# Redesigning an antibody Fv against an RNA-binding S4 domain-containing protein

The target was an RNA-binding S4 domain-containing protein from a Pseudomonadota bacterium: MIKERWLLNLDEKKLTVEVLTDYLTNAGTIKLNGEVIKAWEGSIWSGLPEPFEIAGHPAILTRRSLALNRHDLLIDGEKVSKKR

The starting Fv had a heavy chain (HC) and a light chain (LC), each numbered sequentially: VH: EVQLVESGPALVKPTQTLTLTCSFSGFSLSTREIYVSWIRQPPGKALEWLALIEISQPPAYITYSSSLKTRLTISKDTSKSQVVLTMTNMDPVDTATYYCARSIYTDRSYPTDFDLWGRGTLVTVSS VL: QPVLTQPPSASGTPGQRVTISCSGSSSIIRLSPVSWYQQVPGTAPKLLIYGKNNRASGVPDRFSGSKSATSASLAISGLQSEDEADYYCAAVDFVVTNDLVFGGGTKLTVL

A model of the two together, with the target as the first chain:
């Protein structure tokens, strides 16, 4: 399992987004402040969730590297810094 | 000097395979995630993206234009500081200036933000 | 049919402000960063604007970008004769193709 974390400040609220992925199956979950908001079953052909929302804002999880199973998070069409 | 230089044939015949080389120089691959794309522009027409490859580390992340992917292969040889594009079954409608372009991963940019372009090379496909 | 639609031409006089629009479906503009490129005739494109209204190195302050759910705009204030060029927006279609897509381009004439 690979864990990735973003710290967000949306609408003056601090939010933590965590993505856990299994690099063998490409299955994953997205948590917002510890609560699961999205989950997907992986396959060898696809391992990304469909577009979703975080606190009412449109969000995309994109894959940056297949070999490292690393992602970028986009909110309102803008990349979010991955700090921690 | 930081640069990208495209090279390849100026003229190809229909059905032939085009091979283009992007030679890059003047920047380090070891400290940043770096990508090279190929973009083409038919005379007097809009830009069209063809393919992208990560050049900074193995294994390479690669993406292709969905409409052209069956005709395209992109590869790299970092020991020669080169990216190579092949495009099969050329047709007169593929006549265009072909550019290679670099993008760098940063916290503000996306791999499709091309901060450095080659001057381009015109490829004419004869009738 | 271009996925991103730009007006084919725009014009202004020196010193004026000009805007160039880039329209697309909400599945593209809303979900993707929008970049802007300048292409002076006979030269390669040059990155102007990327991400959240960031100017590329060496791009003057008079260039700026903005966007909404279905549209993006490039603004050029204090228009100068050297701004006469073709302008392209670009975005990623994350939903359908995963392609980078360019707009059809806008020819800006400085009168």
């Amino acid at each position: 399992m690979i864990k990735e974390r973003w710290l967000l400040n949306l609408d003056e609220k601090k939010l933590t987004v965590e993505v856990l992925t299994d690099y063998l199956t490409n299955a994953g979950t997205i948590k917002l402040n510890g609560e699961v908001i999205k989950a997907w079953e992986g396959s060898i052909w696809s391992g990304l969730p469909e577009p979703f929302e975080i606190a009412g804002h449109p969000a995309i999880l994109t894959r940056r590297s297949l070999a490292l199973n690393r992602h970028d998070l986009l909110i309102d069409g803008e990349k979010v810094s991955k700090k921690r | 000097e930081v640069q990208l230089v495209e090279s390849g044939p100026a003229l190809v015949k229909p059905t032939q395979t085009l091979t283009l080389t992007c030679s890059f120089s003047g920047f380090s691959l070891s400290t940043r995630e770096i990508y090279v794309s190929w973009i083409r522009q038919p005379p007097g027409k809009a830009l069209e993206w063809l393919a992208l490859i990560e050049i900074s580390q193995p294994p390479a992340y690669i993406t292709y234009s969905s409409s052209l992917k069956t005709r395209l292969t992109i590869s790299k040889d970092t020991s020669k500081s080169q990216v190579v594009l092949t495009m099969t079954n050329m047709d007169p409608v593929d006549t265009a200036t072909y550019y290679c372009a670099r993008s760098i991963y940063t916290d503000r940019s996306y791999p499709t933000d091309f901060d450095l372009w080659g001057r381009g090379t015109l490829v004419t496909v004869s009738s | 049919q271009p996925v991103l639609t730009q007006p084919p031409s725009a014009s202004g006089t020196p010193g004026q402000r000009v805007t160039i629009s880039c329209s697309g479906s909400s599945s593209i503009i809303r979900l993707s960063p929008v970049s802007w490129y300048q292409q002076v005739p006979g030269t390669a494109p040059k990155l102007l604007i990327y991400g959240k209204n960031n100017r590329a190195s060496g791009v003057p302050d008079r260039f700026s970008g903005s966007k909404s759910a279905t549209s993006a705009s490039l603004a050029i204030s204090g228009l100068q004769s050297e701004d006469e060029a073709d302008y392209y927006c670009a975005a990623v279609d994350f939903v359908v193709t995963n392609d980078l897509v360019f707009g059809g381009g806008t020819k800006l004439t400085v009168l």

All structures were computed, and the effect of each replacement was judged from a predicted score for the interface rather than measured.

## LC serine 32 to asparagine

This mutant was a poorer predicted binder than the starting design. LC Ser32, in CDR-L1, only grazed target Gly77. With asparagine there, the complex could not be modelled reliably, and so slight an original contact did not explain the loss.

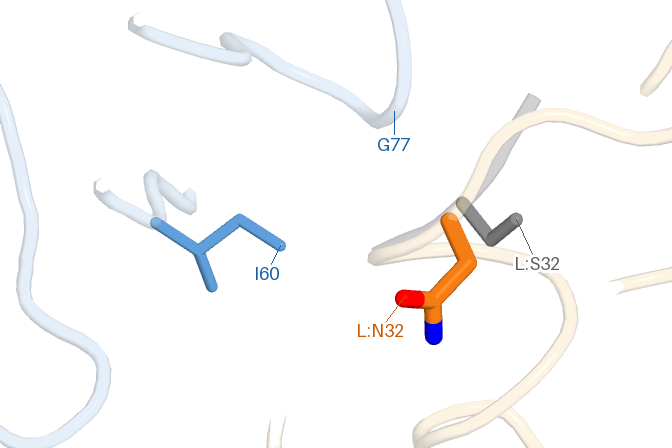
LC serine 32 to asparagine, with the old side chain in gray, the new one in orange, and target Ile60 and Gly77 in blue. These views use one predicted model apiece and draw its polar contacts as dashes; only those that persist from model to model count as bonds in the text.

## HC aspartate 107 to tyrosine, HC tyrosine 110 to threonine, LC phenylalanine 94 to leucine

Predicted binding was far weaker than at the start. In CDR-H3, HC Asp107 had brushed target Lys79 and Ser81, and HC Tyr110 had hydrogen-bonded to target Thr62. LC Phe94, in CDR-L3, had covered target Ile60, Thr62 and Leu74. Leucine may have filled that largely nonpolar strand surface less well, but the mutant's placement was uncertain and no replacement was isolated.

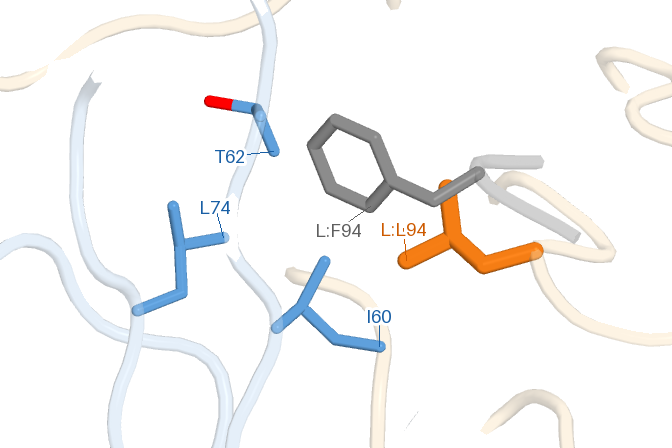
LC phenylalanine 94 to leucine, beside target Ile60, Thr62 and Leu74.

## HC glutamate 33 to glycine, HC tyrosine 61 to leucine, HC aspartate 107 to histidine

The combination was inferior to the starting design by the score. HC Glu33, in CDR-H1, had formed salt bridges with target Arg64 and Arg70, while HC Tyr61, in CDR-H2, had rested on target Leu66. No dependable binding mode emerged. Removing acidic side chains near those arginines and target Lys79 plausibly worsened the match of charges.

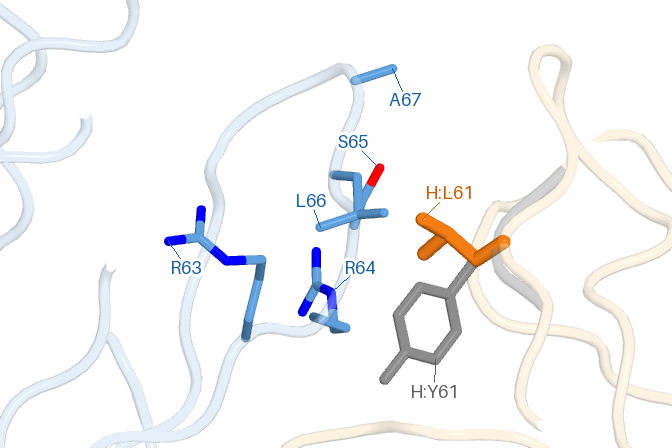
HC tyrosine 61 to leucine, overlaid on the earlier design's pose beside target Arg63 through Ala67.

## HC tyrosine 105 to proline, LC proline 33 to alanine, LC glycine 51 to leucine

These replacements brought a predicted loss against the start. HC Tyr105, in CDR-H3, had hydrogen-bonded to target Arg64 and Asp72 and lain against Lys79. LC Pro33 had only skimmed target Leu74 and Gly77, and LC Gly51 target Glu78. Proline cannot make those side-chain hydrogen bonds and restricts the backbone, which may have mattered, although the new contacts could not be assigned.

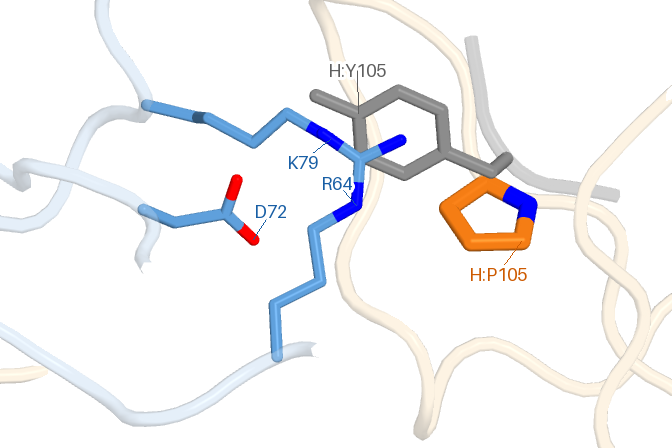
HC tyrosine 105 to proline, with target Arg64, Asp72 and Lys79.

## HC tyrosine 110 to leucine

The modelled interaction became far stronger, and this mutant was carried forward as the best design so far. HC position 110 gave up its hydrogen bond to target Thr62 and packed against target Asp72 instead. Elsewhere, HC Tyr35 settled against target Arg64, HC Pro59 reached target Leu66, and HC Tyr61 bonded to the backbone of target Arg63, although HC Tyr105 lost its bond to target Arg64.

A nonpolar side chain here may have let the neighboring loops seat better. An interface hydrogen bond is not automatically valuable, since both partners must give up bonds to water to form it.

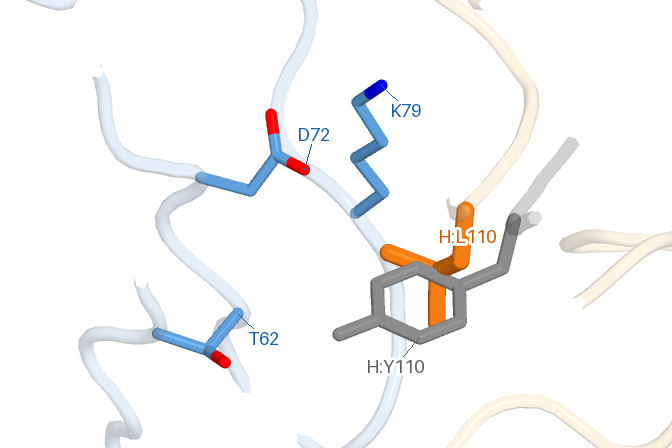
HC tyrosine 110 to leucine, with target Thr62, Asp72 and Lys79.

## HC tyrosine 35 to alanine

Predicted binding was weaker than for the new best design. HC Tyr35, in CDR-H1, had leaned on target Arg64 and hydrogen-bonded to its backbone, whereas alanine made no lasting contact. HC Tyr61 also lost its bond to target Arg63 and its packing on Arg64, suggesting that the missing ring had helped to support this whole region. A new salt bridge between LC Lys52 and target Glu78 did not compensate.

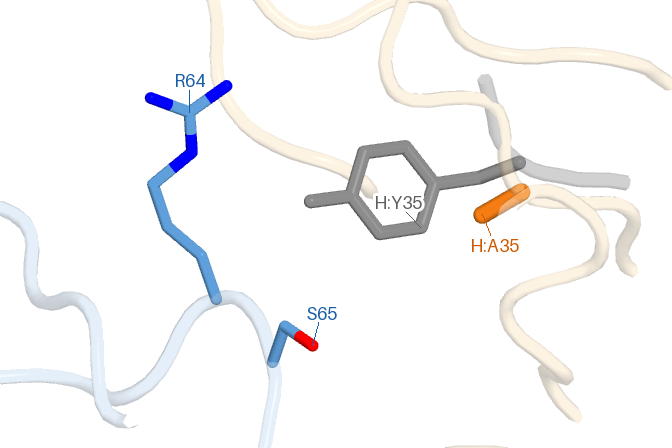
HC tyrosine 35 to alanine, beside target Arg64 and Ser65.

## LC proline 33 to tyrosine, LC phenylalanine 94 to tryptophan, LC valine 95 to isoleucine

By the score, this mutant was far inferior to the best design so far. LC Tyr33 shifted from the proline's partners, target Leu74 and Gly77, to Glu78 and Lys79. LC Trp94 kept the phenylalanine's contacts, and LC Ile95 pressed on target Pro51. Salt bridges appeared elsewhere, but the framework residue LC Lys67 lost its hold on target Gly77 and Glu78. These mixed changes did not readily explain so large a loss.

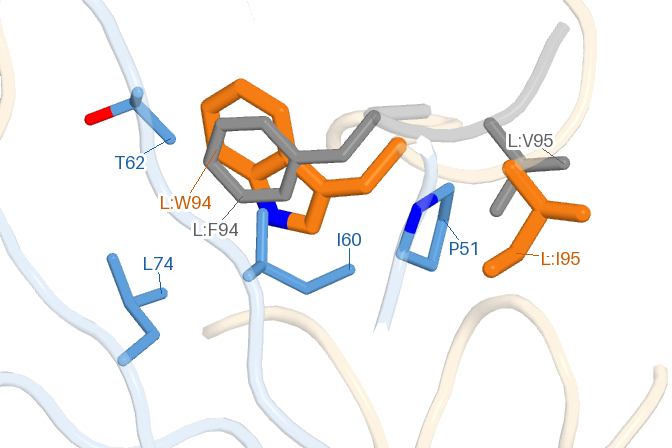
LC phenylalanine 94 to tryptophan and LC valine 95 to isoleucine, with target Pro51, Ile60, Thr62 and Leu74.

## HC proline 59 to arginine, HC tyrosine 105 to tryptophan, LC serine 32 to leucine

A large predicted loss followed, with no trustworthy model of the complex. HC Pro59, in CDR-H2, had sat against target Leu66 and Ala67. HC Tyr105 had contacted target Arg64 and hydrogen-bonded to Lys79, while LC Ser32 had been peripheral. Either a charge beside nonpolar residues or a bulkier ring among charged ones could have been disruptive.

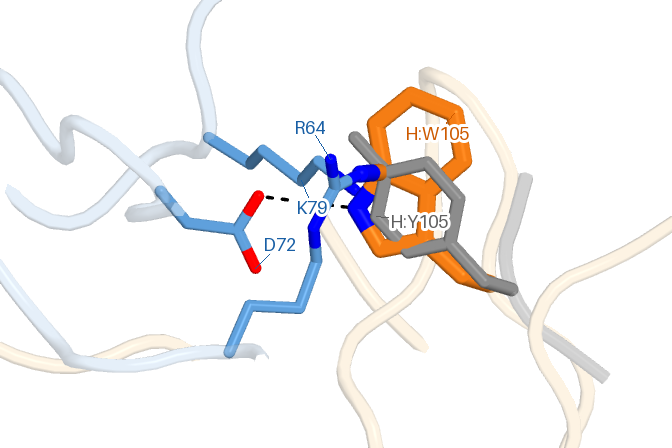
HC tyrosine 105 to tryptophan, with target Arg64, Asp72 and Lys79.

## HC alanine 60 to serine, HC tyrosine 105 to serine, LC proline 33 to leucine

This mutant was a much poorer predicted binder than the best design so far. HC Ala60 had made only glancing contact with target Leu66, whereas LC Pro33 had fitted against target Leu74 and Gly77. Serine at HC position 105 was perhaps too short to reach the tyrosine's partners, and losing the proline may have loosened CDR-L1. The mutant's orientation was too uncertain to check either idea.

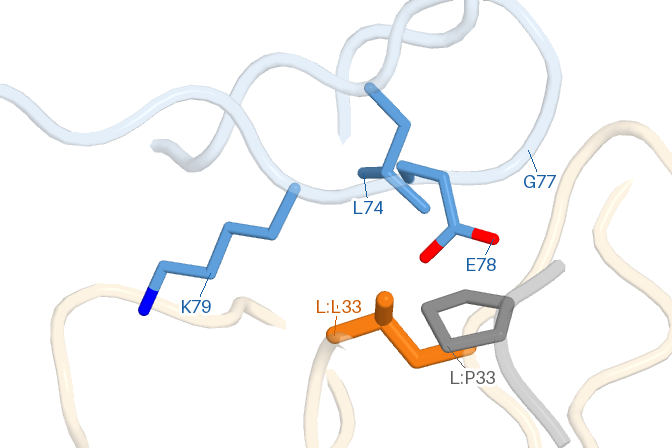
LC proline 33 to leucine, overlaid on the earlier design's pose with target Leu74, Gly77, Glu78 and Lys79.

## HC tyrosine 61 to aspartate, LC leucine 31 to threonine, LC serine 32 to histidine

The modelled interaction got far weaker, and the Fv could not be placed with confidence. HC Tyr61 had stretched along target Arg63 through Leu66, and LC Leu31, in CDR-L1, had covered target Pro58 and Ile60. Smaller, polar side chains probably sacrificed packing at both sites, though the histidine might also have contributed.

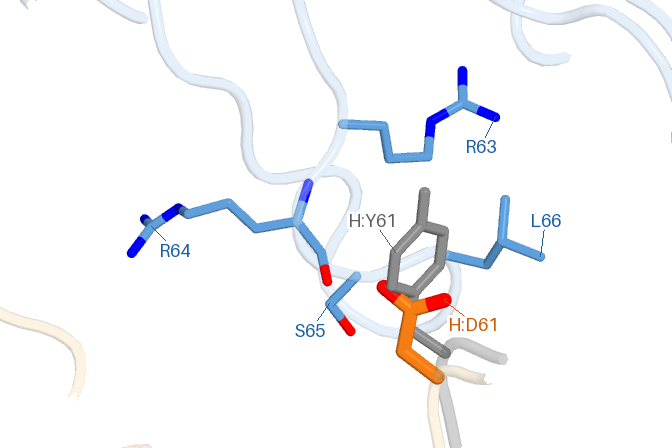
HC tyrosine 61 to aspartate, beside target Arg63, Arg64, Ser65 and Leu66.

## HC glutamine 57 to leucine, HC proline 59 to leucine, HC leucine 110 to tyrosine

Relative to the best design so far, predicted binding weakened. HC Leu57 lost the glutamine's packing on target Ala67, and HC Leu59 kept Ala67 but let go of Leu66. The restored HC Tyr110 scarcely met target Thr62 and Asp72. Contacts of HC Tyr35 and Tyr61 that had arrived with HC Leu110 disappeared, consistent with the reversion causing part of the loss.

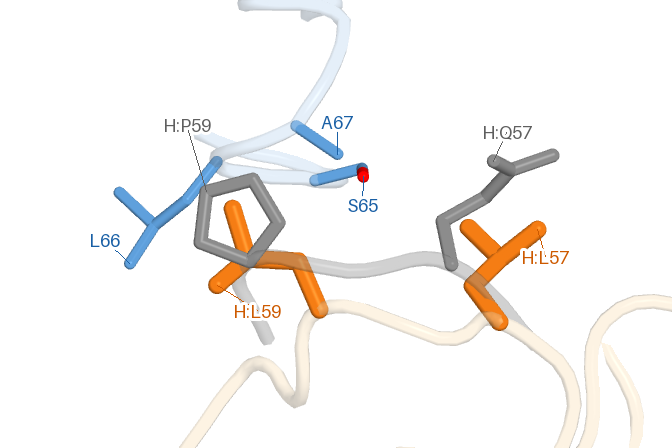
HC glutamine 57 to leucine and HC proline 59 to leucine, with target Ser65, Leu66 and Ala67.

## HC tyrosine 105 to valine

This single replacement was inferior by the score. Valine still touched target Arg64 but lost both the packing and the hydrogen bond with target Lys79. HC Tyr35, Pro59 and Tyr61 also shed contacts along target Arg64 through Leu66. A short, nonpolar side chain appeared ill suited to these charged surroundings.

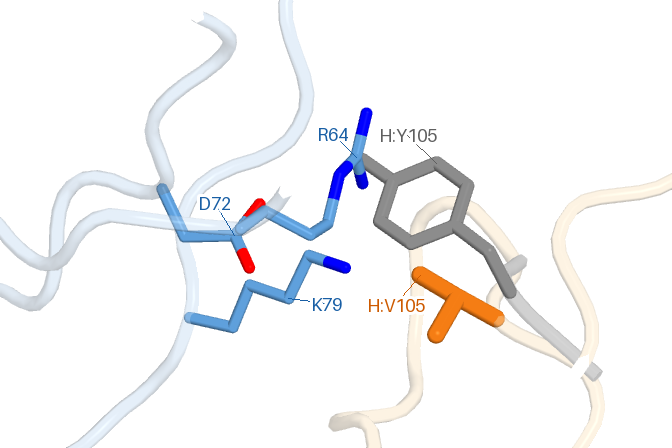
HC tyrosine 105 to valine, with target Arg64, Asp72 and Lys79.

## HC serine 56 to threonine, HC aspartate 107 to glutamate, LC isoleucine 29 to phenylalanine

Together these gave a predicted gain, and all three joined HC Leu110 in the best design so far. HC Glu107, longer than aspartate by one carbon, hydrogen-bonded to target Ser81. LC Phe29 came just within reach of target Gly77, while HC position 56 still had no steady partner. HC Tyr105 regained its bond to target Arg64 and HC Leu110 reached target Leu74, though HC Tyr61 lost contacts. Glutamate's reach offered a plausible explanation, but it was not tested alone.

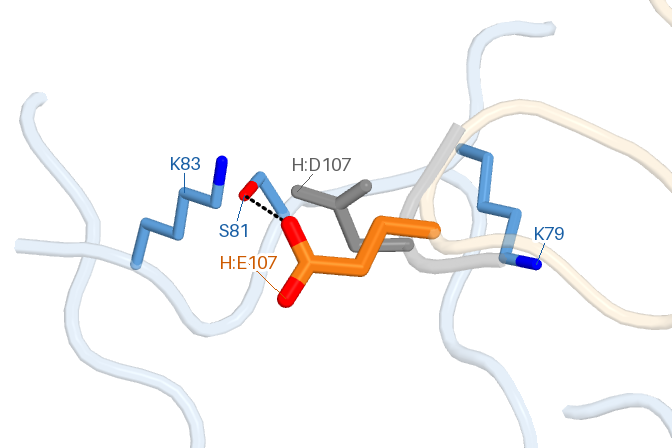
HC aspartate 107 to glutamate, with target Lys79, Ser81 and Lys83.

## HC proline 59 to isoleucine, HC tyrosine 105 to asparagine, HC proline 111 to lysine

This mutant was a better predicted binder still, and its three replacements were retained. HC Asn105 kept the tyrosine's hydrogen bonds to target Arg64 and Asp72 and also bonded to Lys79. An amide both donates and accepts hydrogen bonds, which probably suited this cluster of opposite charges.

HC Lys111, in CDR-H3, bonded to target Thr62 and the backbone of Arg63, a residue the proline had merely grazed. HC Ile59 kept only a light touch on target Leu66. The new polar contacts may have outweighed that lost packing, but the credit could not be divided.

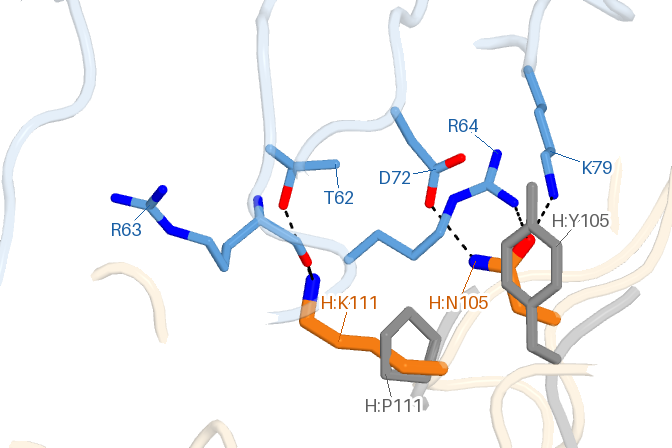
HC tyrosine 105 to asparagine and HC proline 111 to lysine, with target Thr62, Arg63, Arg64, Asp72 and Lys79.

## HC glutamine 57 to glycine, HC leucine 110 to tryptophan, LC arginine 30 to alanine

Predicted binding was essentially unchanged, so the best design so far stood. HC Gly57 lost contact with target Ala67. HC Trp110 lay on target Thr62 and Leu74, where leucine had met Asp72, Leu74 and Lys79. LC Ala30 preserved both the packing on target Pro58 and the backbone-to-backbone hydrogen bond with target Gly77, suggesting that neither needed arginine's long side chain.

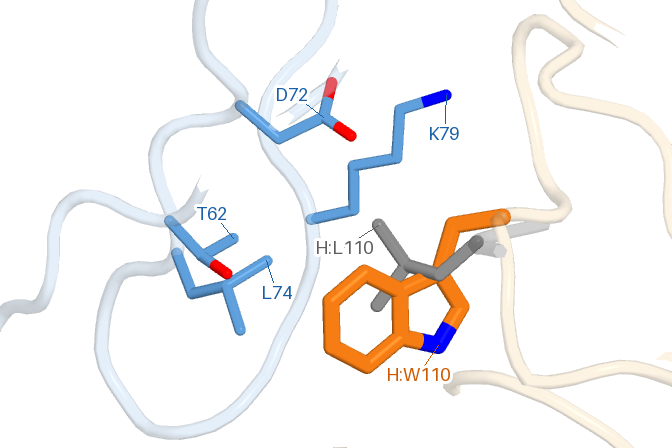
HC leucine 110 to tryptophan, with target Thr62, Asp72, Leu74 and Lys79.

## HC leucine 110 to tryptophan, LC asparagine 54 to tyrosine, LC valine 96 to glycine

The mutant was about level with the best design so far by the score, and was not kept. Neither LC position engaged the target steadily, before or after. HC Trp110 rested against target Thr62, Leu74 and Lys79. A large ring was again tolerated here, so bulk alone seemed unlikely to explain tyrosine's poorer showing, although the surrounding sequence had since changed.

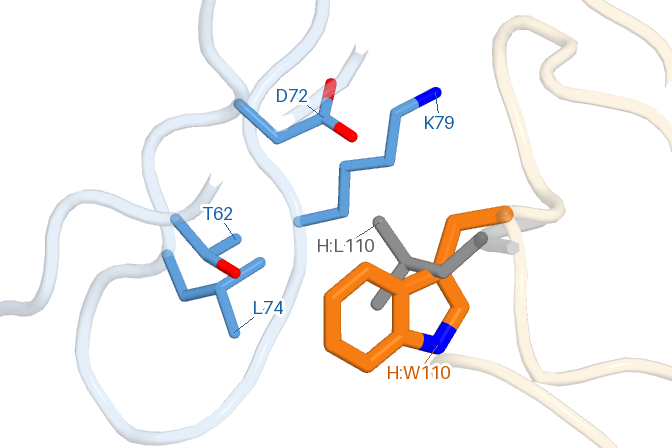
HC leucine 110 to tryptophan in this mutant, beside target Thr62, Asp72, Leu74 and Lys79.

## The final design and what the predictions favored

The overall best design, a far better predicted binder than the start, carried HC Thr56, Ile59, Asn105, Glu107, Leu110 and Lys111, together with LC Phe29: VH: EVQLVESGPALVKPTQTLTLTCSFSGFSLSTREIYVSWIRQPPGKALEWLALIEITQPIAYITYSSSLKTRLTISKDTSKSQVVLTMTNMDPVDTATYYCARSINTERSLKTDFDLWGRGTLVTVSS VL: QPVLTQPPSASGTPGQRVTISCSGSSSIFRLSPVSWYQQVPGTAPKLLIYGKNNRASGVPDRFSGSKSATSASLAISGLQSEDEADYYCAAVDFVVTNDLVFGGGTKLTVL

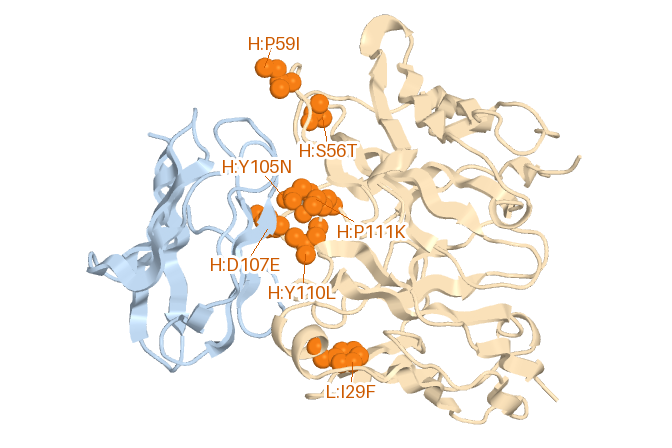
The final complex, with the target in pale blue, the binder in pale orange, and side chains that differ from the start as orange spheres.

In CDR-H3, the predictions favored a nonpolar side chain at HC position 110, against target Leu74 and its neighbors. Leucine there was the only replacement to give a predicted gain on its own, and tryptophan was tolerated in combinations. Around it, the favored combinations supplied hydrogen bonds: an amide at HC position 105 for target Arg64, Asp72 and Lys79, and lysine at HC position 111 for target Thr62 and Arg63. The backbones of HC Thr106 and Ser109 also held target Lys79.

Along target Arg63 through Leu66, the predictions favored keeping the acidic HC Glu33 and the aromatic HC Tyr35 and Tyr61. The hydrophobic LC Leu31 and Phe94 covered the surface around target Pro58, Ile60 and Leu74, while LC Lys52, Lys67 and the backbone of LC Arg30 engaged target Gly77 and Glu78.

The clearest things to avoid, each a predicted disadvantage on its own, were alanine at HC position 35, valine at HC position 105, tyrosine at HC position 110 and asparagine at LC position 32. Every mutant that altered LC Pro33 or Phe94 was also a poorer predicted binder, though always alongside other replacements, so the case for preserving those residues was less direct.